# Side-chain swaps in an antibody Fv modelled against ribonuclease P protein

The target was the protein component of ribonuclease P from Flavobacteriia.

Target sequence: MRFTLGKETKLKSKKSIELLFTEGSSIRKGPIRCVYNLINMDQPHKIGVSVSKRFFKKAPDRNRIKRLLREAYRLNQHDLITPEGKSIEMMFLFQSPKMPEFETVQQLIKKLIIELNKQHQQLED

Starting Fv, numbered sequentially along each chain: VH: EVQLQQSGAELVKPGASVKLSCKASGYTFTESSIHWVKQRPGRGLEWIGRIAVYLGIIKYNEKFKSKATLTVDKPSSTAYMQLSSLTSEDSAVYYCAREDIENAFEIDYWGQGTTLTVSS VL: QAVVTQESALTTSPGETVTLTCRSSTGARALRYNLNWVQEKPDHLFTGLIGGASNRFPGVPARFSGSLIGNKAALTITGAQTEDEAIYFCALVSTSQVVFGGGTKLTVL

In silico complex, binder last:
């Protein structure tokens, strides 16, 4: 099974990110928050990752955490269930001063995907 | 250091308009939303609205939709709130507060408040 | 619209542990993700303490902690100090609105 994230899966424009935060929904597991919006379009899901300069002043530390988030999502992306004909835009935010281990990040991303799937069930009502 | 510096106290007459300012420093203004909050003695805190700085997207509390107008000036890193058709009910302390996009749904820094007195 | 309810007043003593609570009429789920705690000290000094129910903002003393207890959000001050005498508000922050509780006046005697 291939676990790839191409450039079409990146959430990248300031406009799209601001719209996500002004119109989207939020869930959290431990130090990781997910802001997401369900899009009425059958397209690849889009993912962004962020690490607050509030907690990590050095760019290499932030980039390490961003890679952990992307890798955890990449390995678990197939567990995400979406309504037919729709896609998700989502941003994963790491909000803690403690440098995480990958295993912890992956567990939290798995829990967030389970919660996302529950939220999509509620929205289908 | 993140700071929100609000304009000074205002004494105005009923029926007038006033424009309050909130100057942000110590962070990237366009990566935030600015919330406005009203405080009256014995009435607690009331949310007026929020402006997301980059695109200027606004949400108002319905109660204030005809009373308040939120704007931003990106070059000066300043948010504004105009209050129109002032009455004694508008006498209050008004705060701006920051929601940083990287810490969505978290309001972390507050301005010092601007006291507005509406008096005949 | 949600109604957010807090104790009106609490009294504690220096060194004691005190817990303030916050309840939403729309249930505990919104508290889990979107609850903020804010401190108001004299002369209208507002300081954000906690977001996401438990995420302490930088610079906030470690004696402040946030949690969920049953269907309520809780702000716990472990080892209260006299400077902690203040009014504490909880707030639900969403994309469409912010709803404040009525505030809890904490007296430290």
């Amino acid at each position: 099974m291939r676990f790839t994230l191409g450039k079409e899966t990146k959430l990248k424009s300031k406009k799209s990110i601001e719209l996500l935060f002004t119109e989207g929904s939020s869930i959290r597991k431990g130090p990781i928050r997910c802001v997401y919006n369900l899009i009425n379009m059958d397209q690849p899901h889009k993912i962004g990752v962020s690490v607050s300069k509030r907690f990590f002043k050095k760019a290499p530390d932030r980039n390490r955490i961003k890679r952990l988030l992307r890798e955890a999502y990449r390995l678990n992306q197939h567990d995400l269930i979406t309504p037919e004909g729709k896609s998700i835009e989502m941003m994963f935010l790491f909000q803690s001063p403690k440098m995480p281990e990958f295993e912890t990040v992956q567990q939290l991303i798995k829990k967030l995907i389970i919660e996302l799937n529950k939220q999509h069930q509620q929205l289908e009502d | 250091e993140v700071q929100l510096q609000q304009s000074g106290a205002e004494l105005v007459k009923p029926g007038a308009s006033v424009k309050l300012s909130c100057k942000a420093s110590g962070y990237t203004f366009t990566e935030s939303s600015i919330h406005w909050v009203k405080q009256r003695p014995g009435r607690g805190l009331e949310w007026i609205g929020r402006i997301a700085v980059y695109l200027g997207i606004i949400k108002y509390n319905e109660k204030f939709k005809s009373k308040a107008t939120l704007t931003v000036d990106k070059p000066s890193s300043t948010a504004y709130m105009q209050l129109s058709s002032l009455t004694s009910e508008d006498s209050a302390v008004y705060y701006c507060a920051r929601e940083d996009i990287e810490n969505a749904f978290e309001i972390d820094y507050w301005g010092q408040g601007t006291t507005l007195t509406v008096s005949s | 619209q949600a109604v957010v309810t807090q104790e009106s007043a609490l009294t504690t003593s220096p060194g004691e542990t005190v817990t303030l609570t916050c309840r939403s009429s729309t249930g505990a789920r919104a508290l889990r993700y979107n609850l903020n705690w804010v401190q108001e000290k004299p002369d209208h000094l507002f300081t954000g303490l906690i977001g996401g129910a438990s995420n302490r903002f930088p610079g906030v003393p470690a004696r402040f902690s946030g949690s969920l207890i049953g269907n309520k959000a809780a702000l716990t001050i472990t080892g209260a100090q006299t400077e902690d005498e203040a009014i504490y508000f909880c707030a639900l922050v969403s994309t469409s609105q912010v709803v404040f509780g009525g505030g809890t006046k904490l007296t430290v005697l």

All structures and binding changes described here were computational predictions, not measurements.

## Round 1: VL L31D

VL Leu31 in CDR-L1 was replaced with aspartate. Its original contacts were unknown because the starting Fv could not be placed reliably on the target. With L31D, the Fv was predicted to rank far above the start as a binder, and it became the working design.

A defined complex emerged, with Asp31 near target Glu115. That pairing of like charges did not explain the gain, although an added acid may have suited a target rich in lysine and arginine.

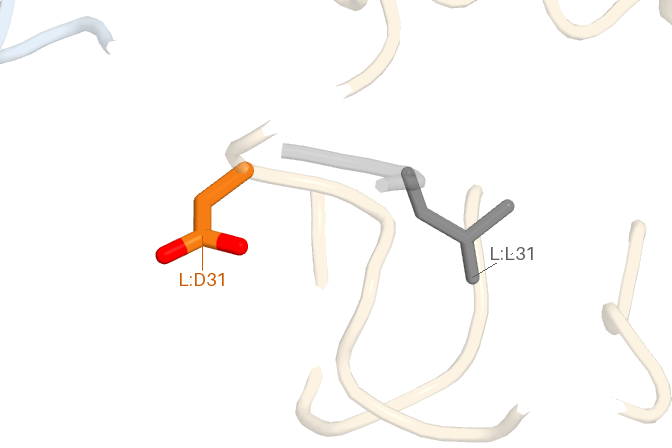
VL L31D, with the old binder overlaid on the new pose and the old side chain in gray, the new in orange; target residues, blue in the close-ups, were too distant to draw here. Only one of the repeated predictions is pictured each time, with dashes for its possible hydrogen bonds; a bond that most other predictions lack is treated as absent in the text.

## Round 2: VH E106S and VL P58S

Both original residues met target Arg54: VH Glu106 through a salt bridge and VL Pro58 through packing. Compared with the working design, the two serines produced much looser predicted binding and were discarded.

The Fv no longer had a reliable placement. Serine could supply neither the charge nor the ring, suggesting that the surroundings of Arg54 mattered, but the two losses could not be separated.

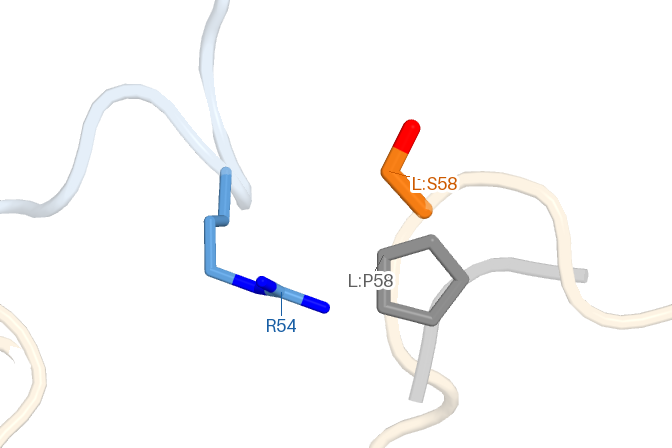
VL P58S, shown with target Arg54.

## Round 3: VL R32V and VL N34D

In CDR-L1, Arg32 had hydrogen-bonded to target Gln119, while Asn34 had only grazed target Arg33. In the computational screen, R32V with N34D was predicted to strengthen binding, and both swaps were kept.

VL Val32 hydrogen-bonded through its backbone to target Arg33, and VL Asp34 formed a salt bridge with the same residue. VH Ile101 lost its packing against target Ile17. Removing a positive charge and adding a negative one probably made the loop a better partner for the arginine.

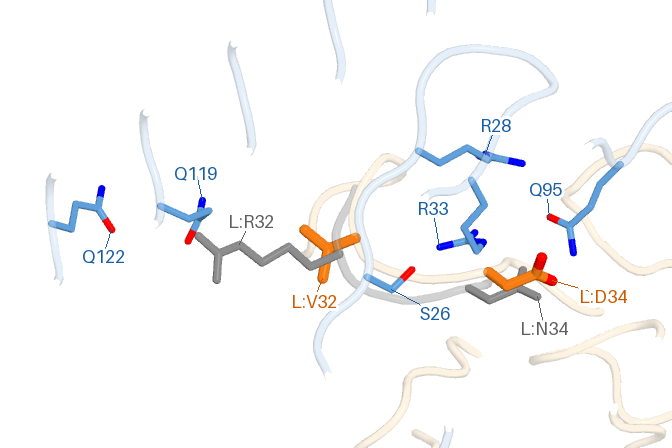
VL R32V and N34D, shown with target residues including Arg28, Arg33 and Gln119.

## Round 4: VH L55R and VH A104Y

VH Leu55 in CDR-H2 had packed against target Lys15, Glu18 and Leu19, with a backbone hydrogen bond to Glu18. VH Ala104 in CDR-H3 had rested on target Phe21. Computationally, the Fv carrying L55R and A104Y bound less favorably than the working design, which was retained.

Arg55 lost the Leu19 contact and brought positive charge close to Lys15. Tyr104 reached target Leu93 as well as Phe21, but VH Phe105 left target Ser26, and VL Asn55 lost its hydrogen bond to the backbone of target Gln95. Repulsion, crowding by the larger ring, or both could have been responsible.

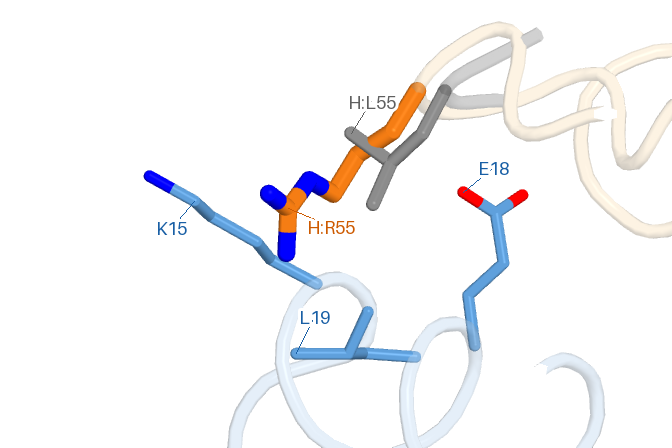
VH L55R, shown with target Lys15, Glu18 and Leu19.

## Round 5: VH Y54D and VL G52E

VH Tyr54 had lain against target Lys14 and Lys15, its backbone hydrogen-bonded to target Glu18. VL Gly52 had made marginal contact with target Arg28. With Y54D and G52E, the Fv was predicted to rank far below the working design, and neither swap was kept.

No dependable complex was obtained, even though both acids replaced residues near basic side chains. Aspartate may have offered too little packing surface, or glutamate may not have fitted the space left by glycine.

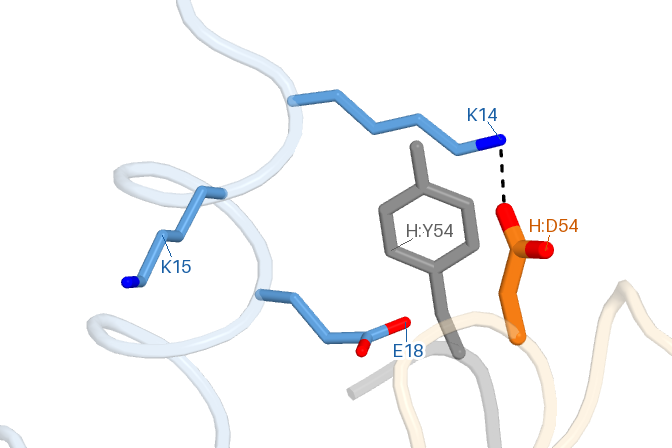
VH Y54D, shown with target Lys14, Lys15 and Glu18.

## Round 6: VH S33I and VH Y54L

VH Ser33 had no consistent target contact, whereas VH Tyr54 engaged target Lys14, Lys15 and Glu18. S33I with Y54L produced tighter predicted binding than the working design, and the pair was carried forward.

Leu54 preserved the tyrosine's contacts, and Ile33 brushed target Thr22. VH Glu31 gained a salt bridge with Lys14 and VH Arg50 a hydrogen bond to the Thr22 backbone, although VH Leu55 left target Leu19. Together, the swaps may have seated VH better against this helix.

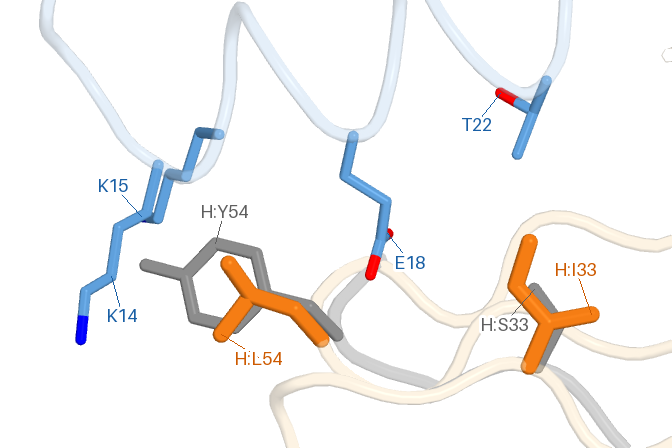
VH Y54L and S33I, shown with target Lys14, Lys15, Glu18 and Thr22.

## Round 7: VH V53T and VL S96K

VH Val53 had lightly contacted target Glu18, and VL Ser96 in CDR-L3 had no regular partner. The screen predicted that V53T with S96K would strengthen binding, so both entered the working design.

Thr53 remained at the fringe of Glu18, Lys96 just reached target Ser25, and a salt bridge between VH Lys59 and target Glu23 disappeared. These contacts did not account for the improvement.

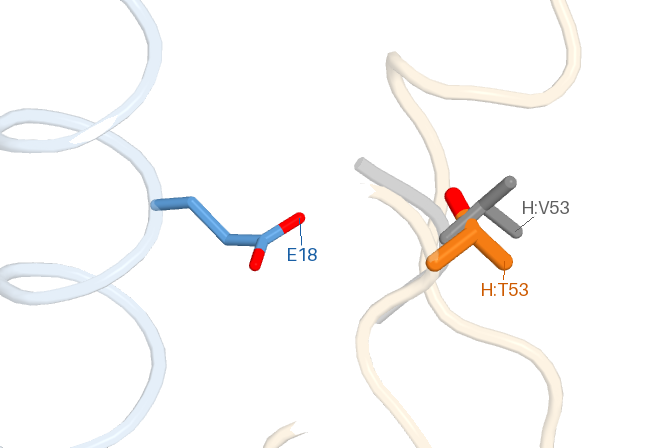
VH V53T, shown with target Glu18.

## Round 8: VH E31D

VH Glu31, salt-bridged to target Lys14, was shortened to aspartate. Computationally, this variant bound comparably to the working design, and glutamate stayed.

Asp31 maintained the bridge, and VH Thr30 gained a hydrogen bond to Lys14. The flexible lysine could apparently reach an acid of either length.

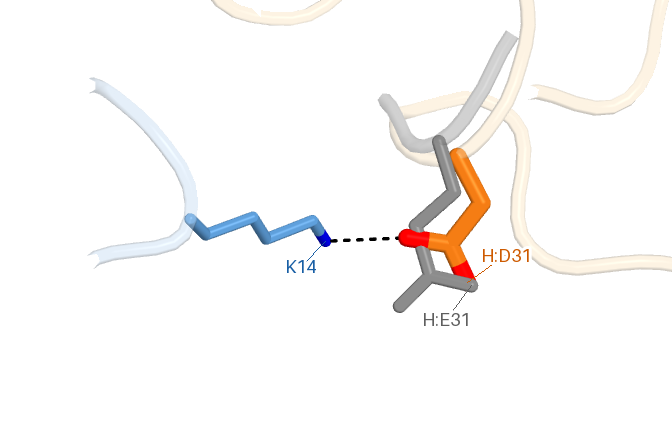
VH E31D, shown with target Lys14.

## Round 9: VH T30Q

VH Thr30 in CDR-H1 had only skimmed target Glu18. With T30Q, the Fv was predicted to rank alongside the working design, which remained unchanged.

Gln30 was similarly peripheral, which probably explained the tolerance. VL Lys96 gained hydrogen bonds to the backbone of target Glu23 and Gly24, without evident benefit.

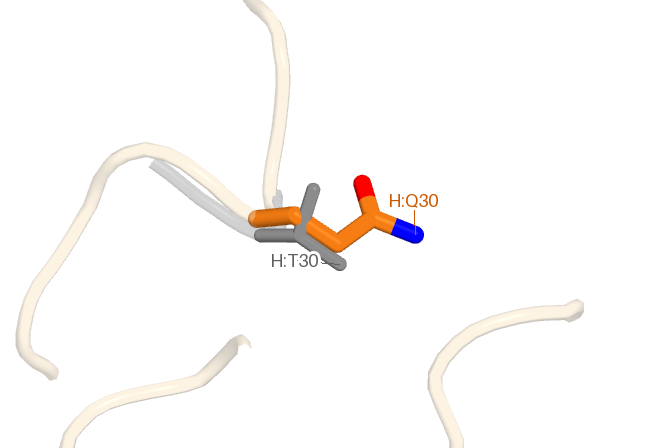
VH T30Q, with no target residue near enough to draw.

## Round 10: VH L55W

VH Leu55 had packed against target Lys15 and Glu18 and bonded to Glu18 through its backbone. Relative to the working design, L55W produced looser predicted binding and was set aside.

Trp55 kept those contacts, but other VH interactions were lost: the Glu31 bridge to target Lys14, Leu54 packing on Lys15, and Ile101 packing on Glu18. The bulky indole probably displaced its neighbours. New contacts from VH Ile57, VL Thr95 and VL Lys96 apparently did not compensate.

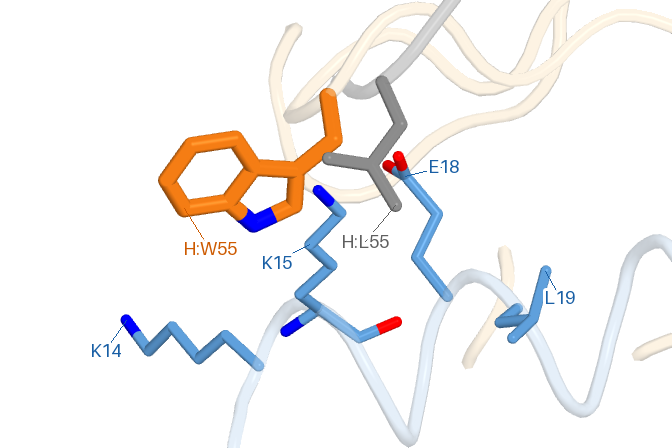
VH L55W, shown with target Lys14, Lys15, Glu18 and Leu19.

## Round 11: VH I101A and VL V32N

VH Ile101 in CDR-H3 had packed against target Glu18 and Phe21, and the VL Val32 backbone had bonded to target Arg33. In the screen, I101A with V32N was predicted to weaken binding greatly, and both were dropped.

Ala101 scarcely reached Phe21, while Asn32 lost the Arg33 bond and only grazed target Ser26. VH Asn103 no longer packed against target Arg54, and VL Asp31 lost its main-chain pairing with target Arg28. Reduced hydrophobic packing and a disturbed CDR-L1 were both plausible causes.

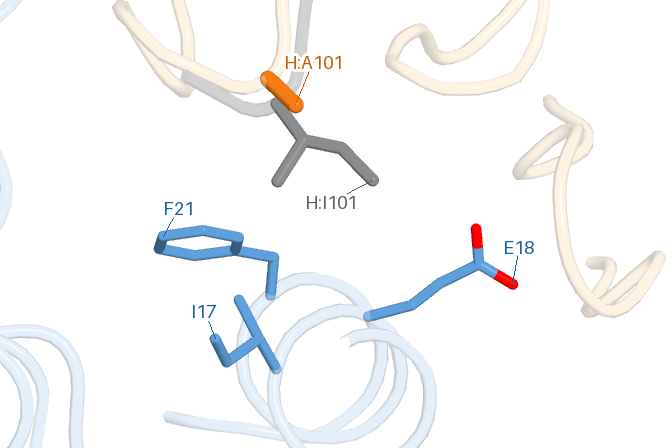
VH I101A, shown with target Ile17, Glu18 and Phe21.

## Round 12: VH L55W and VH I101K

VH Leu55 and Ile101 had flanked target Glu18, also contacting target Lys15 and Phe21, respectively. Computationally, the Fv carrying L55W and I101K bound unfavorably compared with the working design and was not adopted.

Lys101 formed a salt bridge with Glu18 but gave up the Phe21 packing. Trp55 retained the leucine's contacts, and again VH Glu31 lost target Lys14 and VH Leu54 lost Lys15. L55W alone had already lowered predicted binding, so the lysine's effect was unclear, except that it did not rescue the variant.

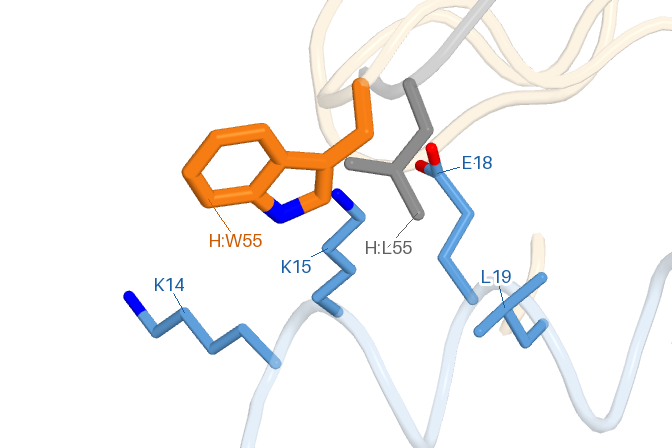
VH L55W, shown with target Lys14, Lys15, Glu18 and Leu19.

## Round 13: VH D100L

VH Asp100 in CDR-H3 had no persistent contact with the target. With D100L, the Fv was predicted to rank above the working design and replaced it.

Leu100 also lacked a steady target partner, so direct contacts offered no explanation. It may have favored a loop conformation that presented the neighbouring residues better.

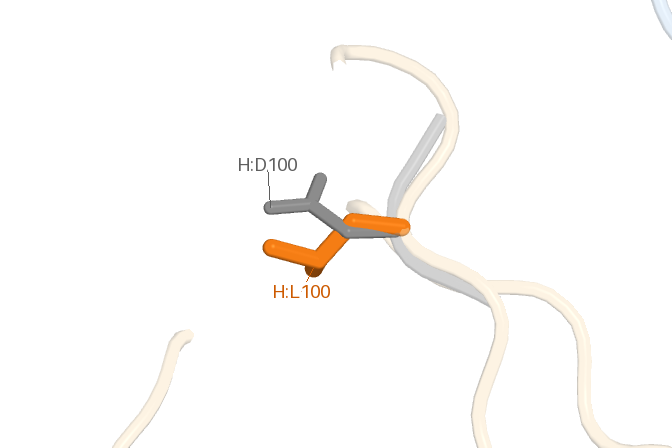
VH D100L, with no target residue near enough to draw.

## Round 14: VH L54D and VL F57Y

VH Leu54 had packed against target Lys14 and Lys15, and VL Phe57 against target Arg54. L54D with F57Y produced looser predicted binding than the working design, and neither was retained.

Tyr57 preserved the Arg54 contact. Asp54 formed a salt bridge with Lys14, but VH Glu31 lost its own. The aspartate also left Lys15 and placed its charge near target Glu18, although the backbone bond to Glu18 survived. Trading packing for repulsion seemed the likelier cause, consistent with round 5, though neither round tested aspartate alone.

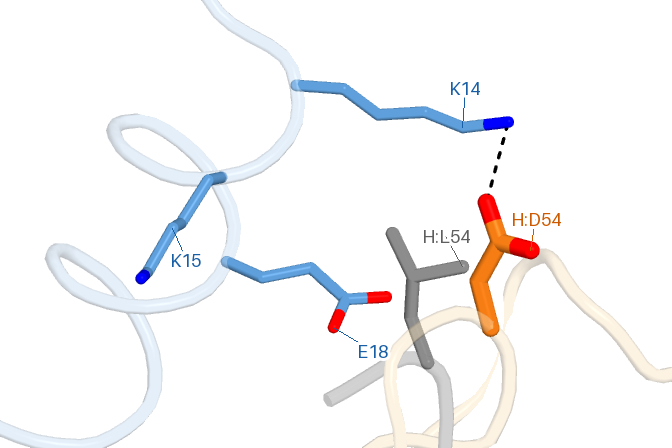
VH L54D, shown with target Lys14, Lys15 and Glu18.

## Round 15: VH L54Y and VH L55D

VH Leu54 and Leu55 had together covered target Lys14, Lys15 and Glu18. The screen predicted that L54Y with L55D would weaken binding sharply, and the working design stood.

CDR-H2 appeared to slide along the helix. Tyr54 packed against Glu18 and target Thr22, Asp55 hydrogen-bonded to Thr22, and neither retained contact with the lysines. VH Glu31 lost its bridge to Lys14, although VH Lys59 regained target Glu23. Tyr54 had been accommodated earlier beside Leu55, pointing to Asp55, or the combination, as the probable cause.

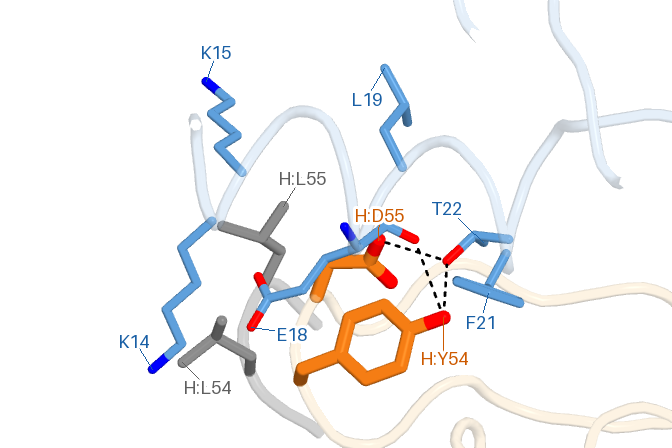
VH L54Y and L55D, shown with target residues including Lys14, Lys15, Glu18 and Thr22.

## Final design and target preferences

The best design was that of round 13, carrying VH S33I, V53T, Y54L and D100L with VL L31D, R32V, N34D and S96K. It had a confidently modelled interface and was predicted to bind far better than the start.

Final Fv: VH: EVQLQQSGAELVKPGASVKLSCKASGYTFTESIIHWVKQRPGRGLEWIGRIATLLGIIKYNEKFKSKATLTVDKPSSTAYMQLSSLTSEDSAVYYCARELIENAFEIDYWGQGTTLTVSS VL: QAVVTQESALTTSPGETVTLTCRSSTGARADVYDLNWVQEKPDHLFTGLIGGASNRFPGVPARFSGSLIGNKAALTITGAQTEDEAIYFCALVSTKQVVFGGGTKLTVL

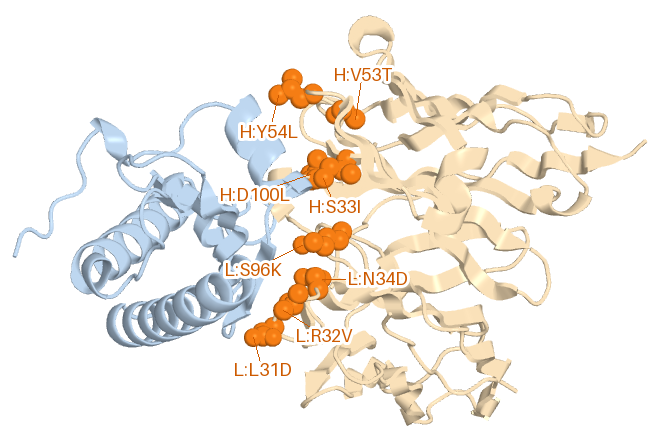
The final complex, with the target in pale blue, the Fv in pale orange and side chains differing from the start as orange spheres.

Along the target helix from Lys14 to Thr22, the predictions favored medium-sized aliphatic side chains: leucine at VH 54 and 55, and isoleucine at VH 101. These covered Phe21 and the nonpolar stems of Lys14, Lys15 and Glu18, supported by VH Ile57 on target Leu19 and Thr22 and by VH Ala104 on Phe21. VH Phe105 added aromatic packing against target Ser26, Arg33 and Val35.

The favored designs paired acids with three basic target residues: glutamate or aspartate at VH 31 for Lys14, VL Asp34 for Arg33, and VH Glu106 for Arg54, against which VL Phe57 also packed. CDR-L1 bonded through its backbone to target Arg28 and Arg33, with Asp31 and Val32 preferred. Leucine was favored over aspartate at VH 100 despite making no steady contact.

The predictions argued against tryptophan at VH 55 and, less directly because the swaps were paired, against charge at VH 54 or 55, a small residue at VH 101, and removal of the partners of target Arg54. A new salt bridge was not enough to improve predicted binding in variants that also gave up packing on the helix.